# Editing a nanobody against a DUF2492 family protein

The target is a DUF2492 family protein from Bacteroidota: MNQLHIHEVLRMMQETQKSYLNKTDFMADIQQRFGAETHFYACSNNDMDASAAFDFLIRKGKIGINPQEVIAIDPQMTLCDDEHPHEHEENN

The starting nanobody, numbered sequentially along its chain: DVQLQASGGGSVQAGGSLRLSCVASQNISRFFAMGWYRQVPGSQRERVALIFNGRIQYAGSVEGRFTISRDNAKNSIYLQMNNLKPEDSAVYYCRALGDYNYWGQGTQVTVSS

Backbone model:
Amino acid sequence: MNQLHIHEVLRMMQETQKSYLNKTDFMADIQQRFGAETHFYACSNNDMDASAAFDFLIRKGKIGINPQEVIAIDPQMTLCDDEHPHEHEENN
Amino acid sequence: DVQLQASGGGSVQAGGSLRLSCVASQNISRFFAMGWYRQVPGSQRERVALIFNGRIQYAGSVEGRFTISRDNAKNSIYLQMNNLKPEDSAVYYCRALGDYNYWGQGTQVTVSS
Repeated sequence: MNQLHIHEVLRMMQETQKSYLNKTDFMADIQQRFGAETHFYACSNNDMDASAAFDFLIRKGKIGINPQEVIAIDPQMTLCDDEHPHEHEENN
Repeated sequence: DVQLQASGGGSVQAGGSLRLSCVASQNISRFFAMGWYRQVPGSQRERVALIFNGRIQYAGSVEGRFTISRDNAKNSIYLQMNNLKPEDSAVYYCRALGDYNYWGQGTQVTVSS
């Protein structure tokens, strides 16, 4: 099983200016480009398939719905915040 | 297999209010975005209000007059429309975005002078 850092997805989207209609479109493209068996990791989540990677990127605000009504990288996104050491843990 | 049921449209005089409702057939926590769009004949659907990942966005033309809200227990979103203007007349559609794009059937809003 191949594992890549989630930043590889973000870099690909930035470099190719990729956007998606919905989650299924994202998952299909990710599986085609990186392989169907590839999983992803970040500092806060060490094992994600394409579906979990999508949800993670949405929740972290790295991708969103732009004015063209497609899912794309948030233009204010940075690649460095998943390694942030501040642990502001509220309940759970 | 998600169904969205929009309602609450009607006719009102300018300055009036309407409240639109959209009920989803599934738990709305599964959608990362839900919102309201509107369309006049001959134009594209335009975003009116969107709840995305806990944040709310409004079209500039409706900000301060319209309020989107969500009730997870009822699997519903709402659009409270105050101080309505003739240019708000349109078919209003609710949308949910998750694994696919889901659209409700439209509900007509007509605002007369």

All structures and binding outcomes here are computed predictions, with no affinity measurements behind them.

## 1. What does aspartate in place of Gly98 do?

Gly98, in the binder's CDR3, forms a backbone-to-backbone hydrogen bond with target Lys23. The variant is far less likely to bind, by the model, so the starting design remains the incumbent, the best so far. That bond survives and binder Leu50 gains contact with target Ile65, so the contacts do not explain the loss. The loop may need glycine's flexibility.

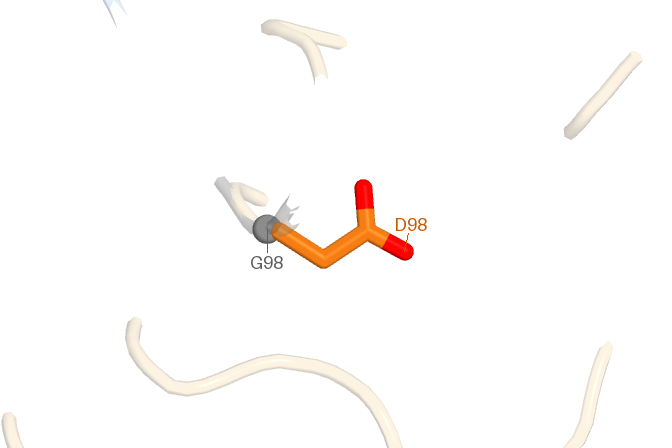
Aspartate in place of Gly98, with no target residue near enough to draw; close-ups show old side chains gray, new ones orange and target residues blue. Only one of the repeated predictions is pictured each time, with dashes for its possible hydrogen bonds; the text follows the consensus of the predictions, so the two can differ.

## 2. How does leucine in place of Ile28 fare?

Ile28, in CDR1, has no lasting contact with the target. Computed binding is about the same, and the incumbent stays. Leucine makes no steady contact either.

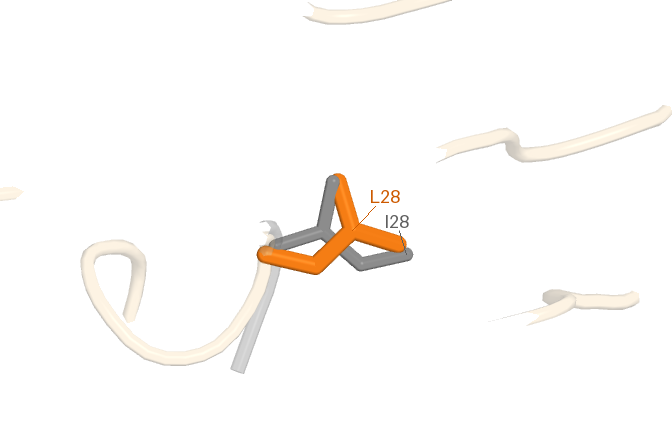
Leucine in place of Ile28, with no target residue within drawing range.

## 3. What about asparagine in place of Asp99?

Asp99, in CDR3, hydrogen-bonds to target Thr24 through its backbone. The edit is predicted to weaken binding greatly and is dropped. The model cannot place this variant reliably, so it is unclear why removing the charge matters here.

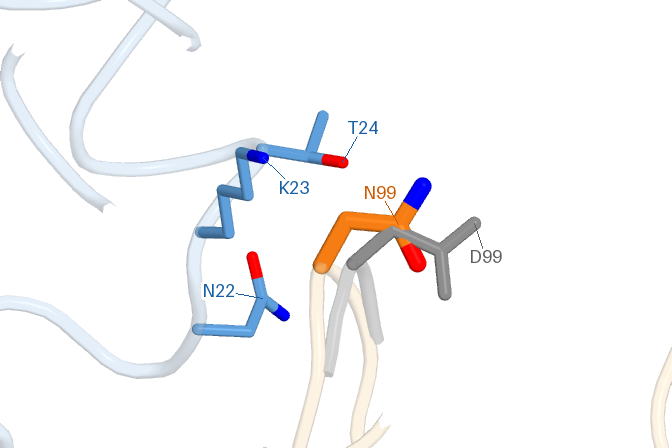
Asparagine in place of Asp99, overlaid on the incumbent's pose, near target Asn22, Lys23 and Thr24.

## 4. What follows from phenylalanine in place of Arg95 and tyrosine in place of Leu97?

In CDR3, Arg95 forms a salt bridge with target Glu69, while Leu97 rests against target Asn22 and Ile65. The variant ranks far lower and is discarded. No trustworthy pose emerges. Phenylalanine cannot form the salt bridge and tyrosine may crowd the interface, but either edit could be responsible.

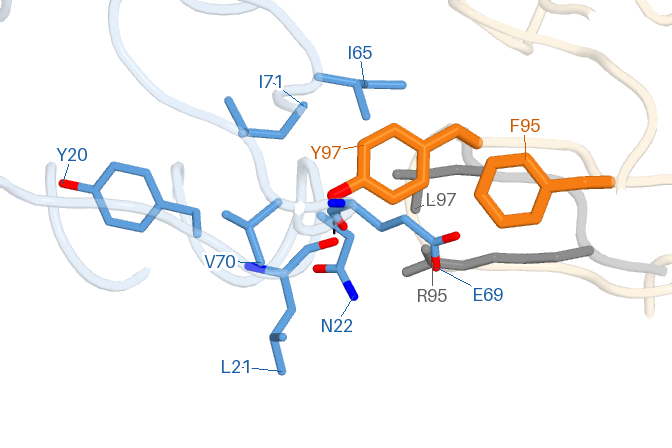
Phenylalanine in place of Arg95 and tyrosine in place of Leu97, near target residues including Asn22, Ile65 and Glu69.

## 5. What does threonine in place of Ile56 do?

Ile56, in CDR2, makes no steady target contact. Computed binding goes up, and the variant becomes the incumbent. Threonine makes none either, but nearby binder Asn53 now leans against target Arg59. The smaller, more polar side chain may help indirectly, by letting the loop settle differently.

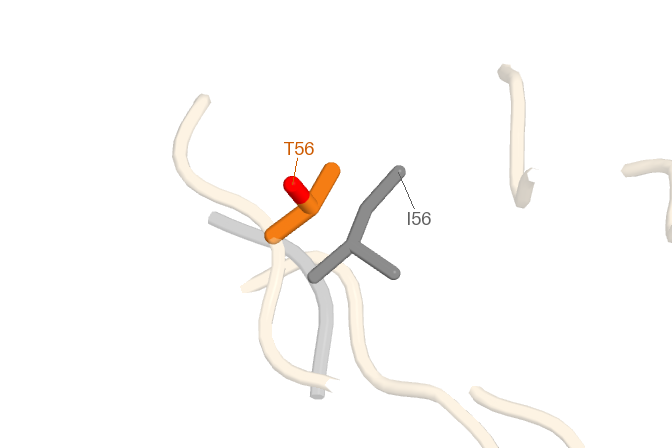
Threonine in place of Ile56, with no target residue close enough to show.

## 6. How do leucine in place of Phe32 and tryptophan in place of Tyr100 fare?

Phe32, in CDR1, sits against a hydrophobic patch of target Phe54, Ile58, Ile65 and Ile71. Tyr100, in CDR3, touches target Thr24. By the model, the variant is much less likely to bind, and the incumbent stays. Its placement is uncertain. Leucine may underfill the patch or tryptophan may be too bulky; the pair cannot tell us which.

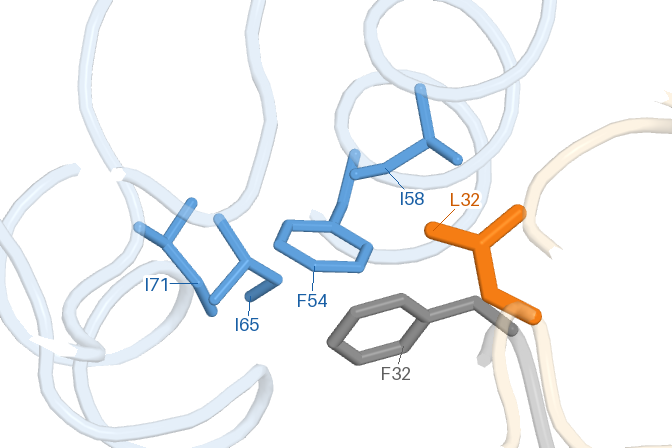
Leucine in place of Phe32, overlaid on the incumbent's pose, with target Phe54, Ile58, Ile65 and Ile71.

## 7. What about asparagine in place of Arg30 and glycine in place of Asn53?

Arg30, in CDR1, has no steady contact. Asn53, in CDR2, lies against target Ile58 and Arg59 and hydrogen-bonds to their backbones. Together the edits are predicted to strengthen binding, and both are carried forward.

Asn30 stays clear of the target, Gly53 only grazes it, and binder Phe52 loosens from target Ile58 and Gly64. In exchange, binder Phe32 reaches target Lys23, while binder Leu50 touches target Ile65 and framework Arg47 hydrogen-bonds to its backbone. The nanobody seems to reseat itself, though neither edit can be credited alone.

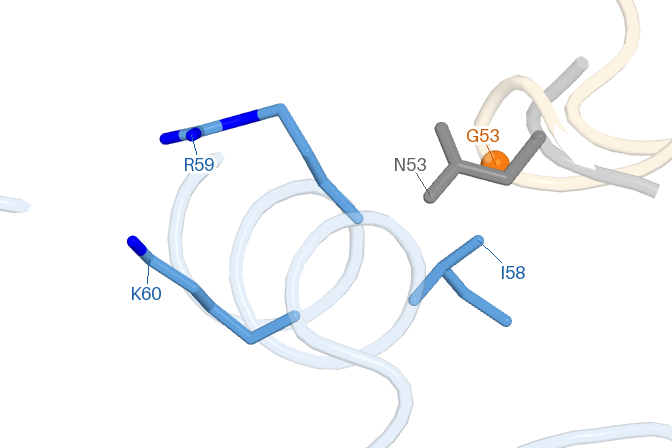
Glycine in place of Asn53, beside target Ile58, Arg59 and Lys60.

## 8. What does arginine in place of Asp99 do?

Binder Asp99 still holds target Thr24 through backbone hydrogen bonds. Computed binding goes down sharply, and the edit is dropped. The model finds no dependable pose. A long, positive side chain may be unwelcome beside target Lys23.

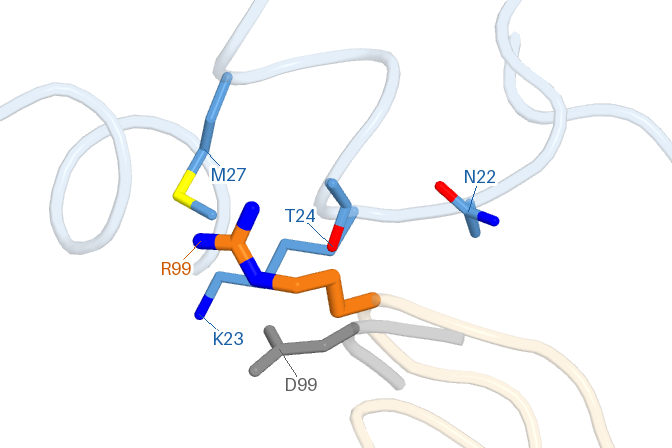
Arginine in place of Asp99, overlaid on the incumbent's pose, near target Asn22, Lys23, Thr24 and Met27.

## 9. How do tyrosine in place of Gly98 and aspartate in place of Tyr100 fare?

In CDR3, Gly98 bonds to the backbone of target Lys23, and Tyr100 lies against target Thr24. The variant ranks far lower, leaving the incumbent unchanged. It cannot be placed with confidence. The result fits variant 1's suggestion that position 98 needs glycine, but losing the ring at 100 could also contribute.

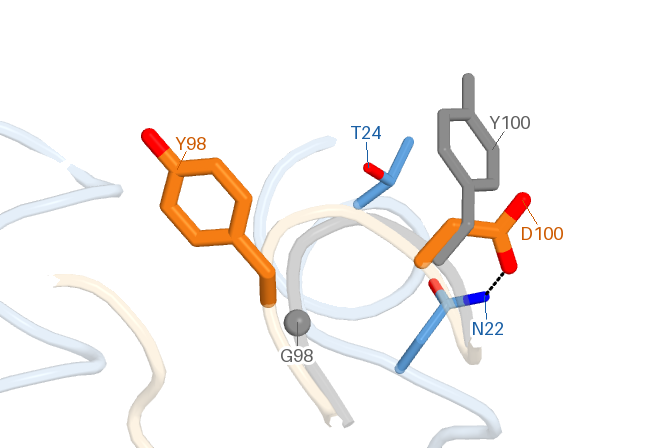
Tyrosine in place of Gly98 and aspartate in place of Tyr100, near target Asn22 and Thr24.

## 10. What follows from isoleucine in place of Phe32 and asparagine in place of Gly53?

Binder Phe32 covers target Lys23, Phe54, Ile58, Ile65 and Ile71, while binder Gly53 skims target Ile58 and Arg59. The pair is predicted to weaken binding substantially and is not kept.

Ile32 reaches only Phe54 and Ile58. Asn53 regains a hydrogen bond to the Ile58 backbone and binder Phe52 regains contacts, but binder Arg47 and Leu50 lose hold of target Ile65. Poorer coverage of the patch and a reversal of the earlier reseating may both count.

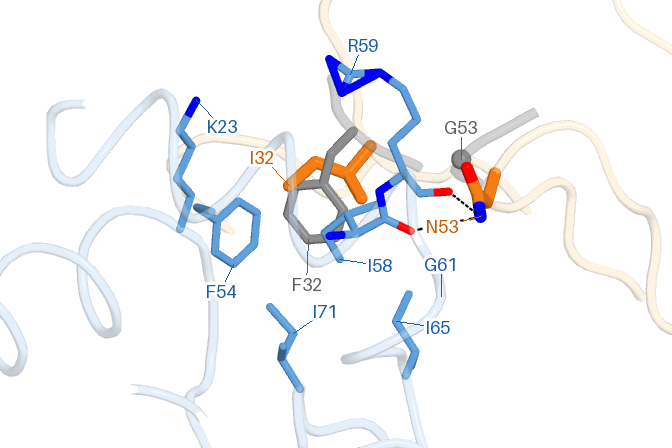
Isoleucine in place of Phe32 and asparagine in place of Gly53, near target residues including Phe54, Ile58 and Ile65.

## 11. What about alanine in place of Leu50?

Leu50, in CDR2, rests against target Ile65. The model makes this variant far less likely to bind, so leucine stays. Alanine has no steady contact, and binder Phe32 also loses Ile65. Leucine's length probably helps enclose this hydrophobic side chain.

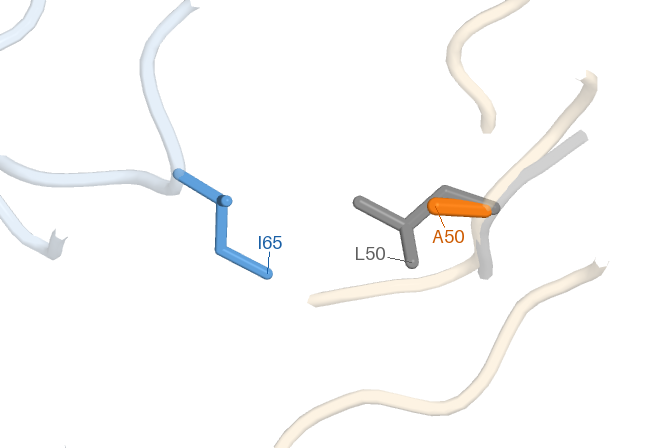
Alanine in place of Leu50, with target Ile65.

## 12. How does asparagine in place of Asp99 fare in the current incumbent?

Asp99 makes the same bonds to target Thr24 as in variant 3, but the binder now carries Asn30, Gly53 and Thr56. Computed binding holds roughly level, and the incumbent stays. Asparagine preserves both backbone bonds. The charge appears dispensable here, perhaps because the rest of the interface is more secure. One edit can behave differently in different backgrounds.

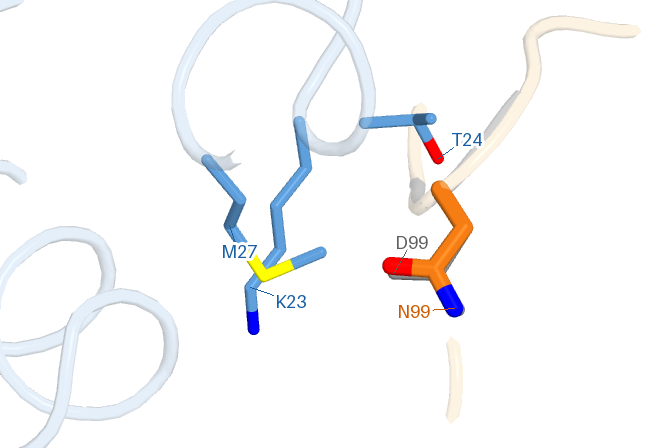
Asparagine in place of Asp99, beside target Lys23, Thr24 and Met27.

## 13. What does serine in place of Phe32 do?

Binder Phe32 spans the target's hydrophobic patch and Lys23. The variant ranks far lower and is set aside. Serine retains only target Phe54 and adds a hydrogen bond to target Asp55. Binder Phe52 and Leu97 pick up some contacts, but apparently these cannot replace the ring. This single edit supports the suspicion about position 32 from variants 6 and 10.

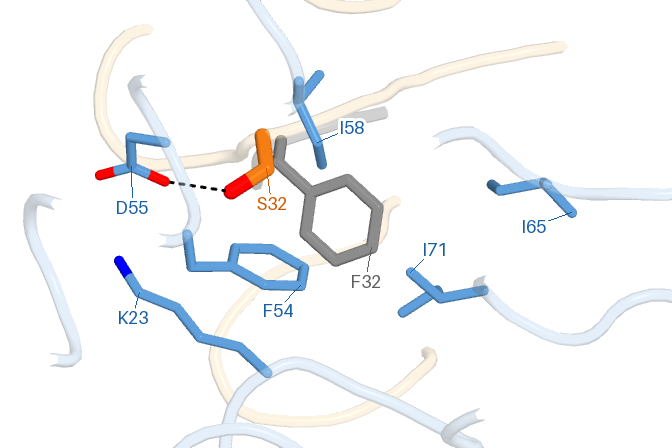
Serine in place of Phe32, among target residues including Phe54, Asp55, Ile58 and Ile65.

## 14. What about leucine in place of Phe52?

Phe52, in CDR2, now only brushes target Ile58 and Gly64. The variant is more likely to bind, by the model, and takes over as incumbent. Leucine nestles against both residues. A smaller, branched hydrophobic side chain probably fits this spot better than a rigid ring.

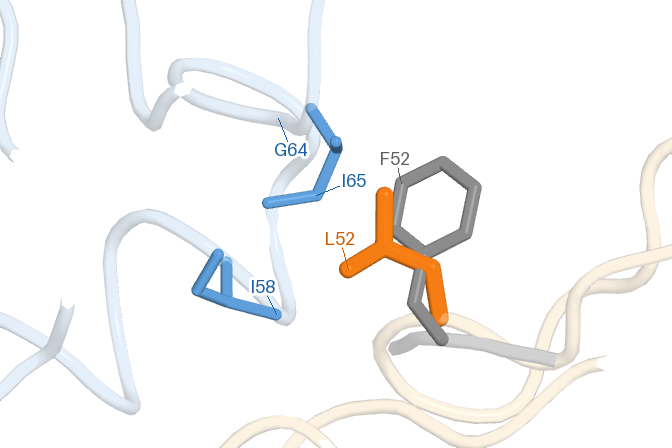
Leucine in place of Phe52, with target Ile58, Gly64 and Ile65.

## 15. How does tyrosine in place of Asp99 fare?

Binder Asp99 contributes its backbone bonds to target Thr24. Computed binding goes down, and the edit is dropped. Tyrosine keeps those bonds, adds hydrogen bonds to target Asn22 and Ser51, and touches target Lys23 and Met27. However, binder Arg95 loses its salt bridge to target Glu69. Accommodating the ring may shift CDR3, at a cost the extra contacts do not repay.

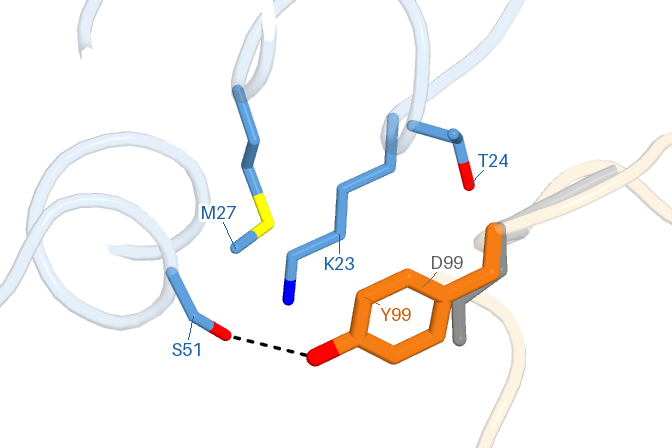
Tyrosine in place of Asp99, near target Lys23, Thr24, Met27 and Ser51.

## 16. What does histidine in place of Arg95 do?

Binder Arg95 pairs with the negative charge of target Glu69. The edit is predicted to weaken binding severely, so arginine stays. No reliable pose results. Histidine is shorter and mostly uncharged at neutral pH, so it probably cannot sustain the salt bridge, consistent with variant 4.

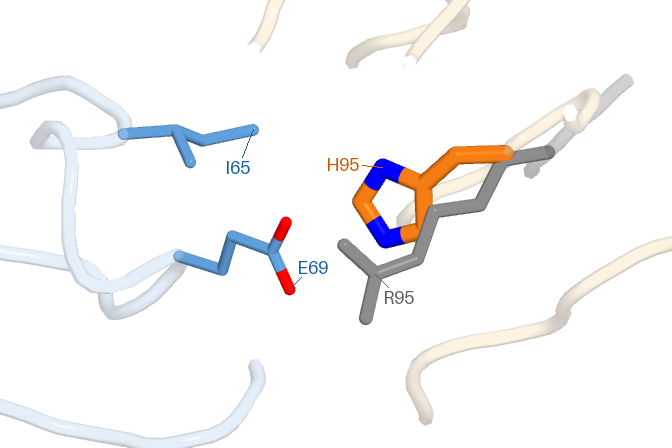
Histidine in place of Arg95, with target Ile65 and Glu69.

## 17. What about threonine in place of Arg55?

In the incumbent, Arg55 of CDR2 hydrogen-bonds to the backbones of target Ile58 and Arg59. The variant ranks about level and is not adopted. Threonine makes no lasting contact, suggesting that those bonds add little overall.

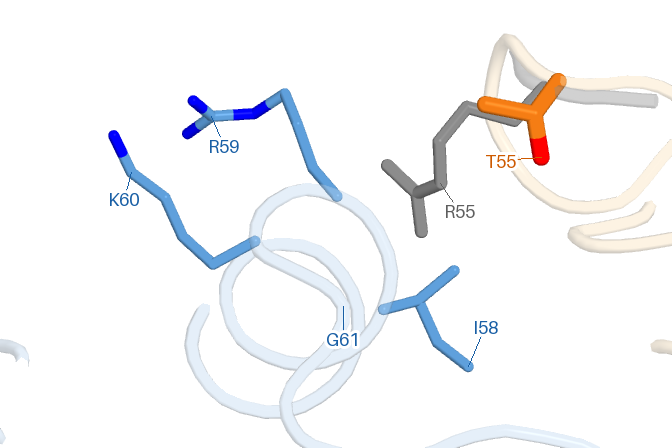
Threonine in place of Arg55, near target Ile58, Arg59, Lys60 and Gly61.

## The resulting design and what the target wants

Variant 14 is the best overall, carrying Asn30, Leu52, Gly53 and Thr56. It ranks far higher than the start, with a confidently predicted interface.

Its sequence: DVQLQASGGGSVQAGGSLRLSCVASQNISNFFAMGWYRQVPGSQRERVALILGGRTQYAGSVEGRFTISRDNAKNSIYLQMNNLKPEDSAVYYCRALGDYNYWGQGTQVTVSS

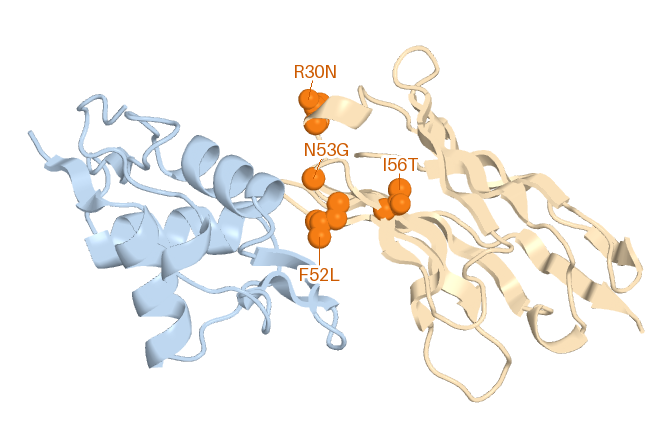
The final complex, with the target pale blue, the binder pale orange and side chains changed from the start as orange spheres.

The predictions favor close hydrophobic coverage of target Phe54, Ile58, Ile65 and Ile71. On the binder, that means an aromatic ring at 32 and leucines at 50 and 52. They also favor threonine at 56, and glycine at 53 together with asparagine at 30.

Target Glu69 appears to need a long, positive partner at binder position 95. Framework Arg47 and Tyr37 also engage it, though neither was edited. Along target Lys23 and Thr24, the binder's CDR3 hydrogen-bonds through its backbone, and the predictions favor glycine at 98 and aspartate at 99, with asparagine tolerated only in the later background. Binder positions 28 and 55 each accept the one substitution tried.

By the model, the edits to avoid are those that shrink binder residues 32 or 50, replace Gly98, put bulk at 99 or break the Arg95 salt bridge, even when they bring new contacts.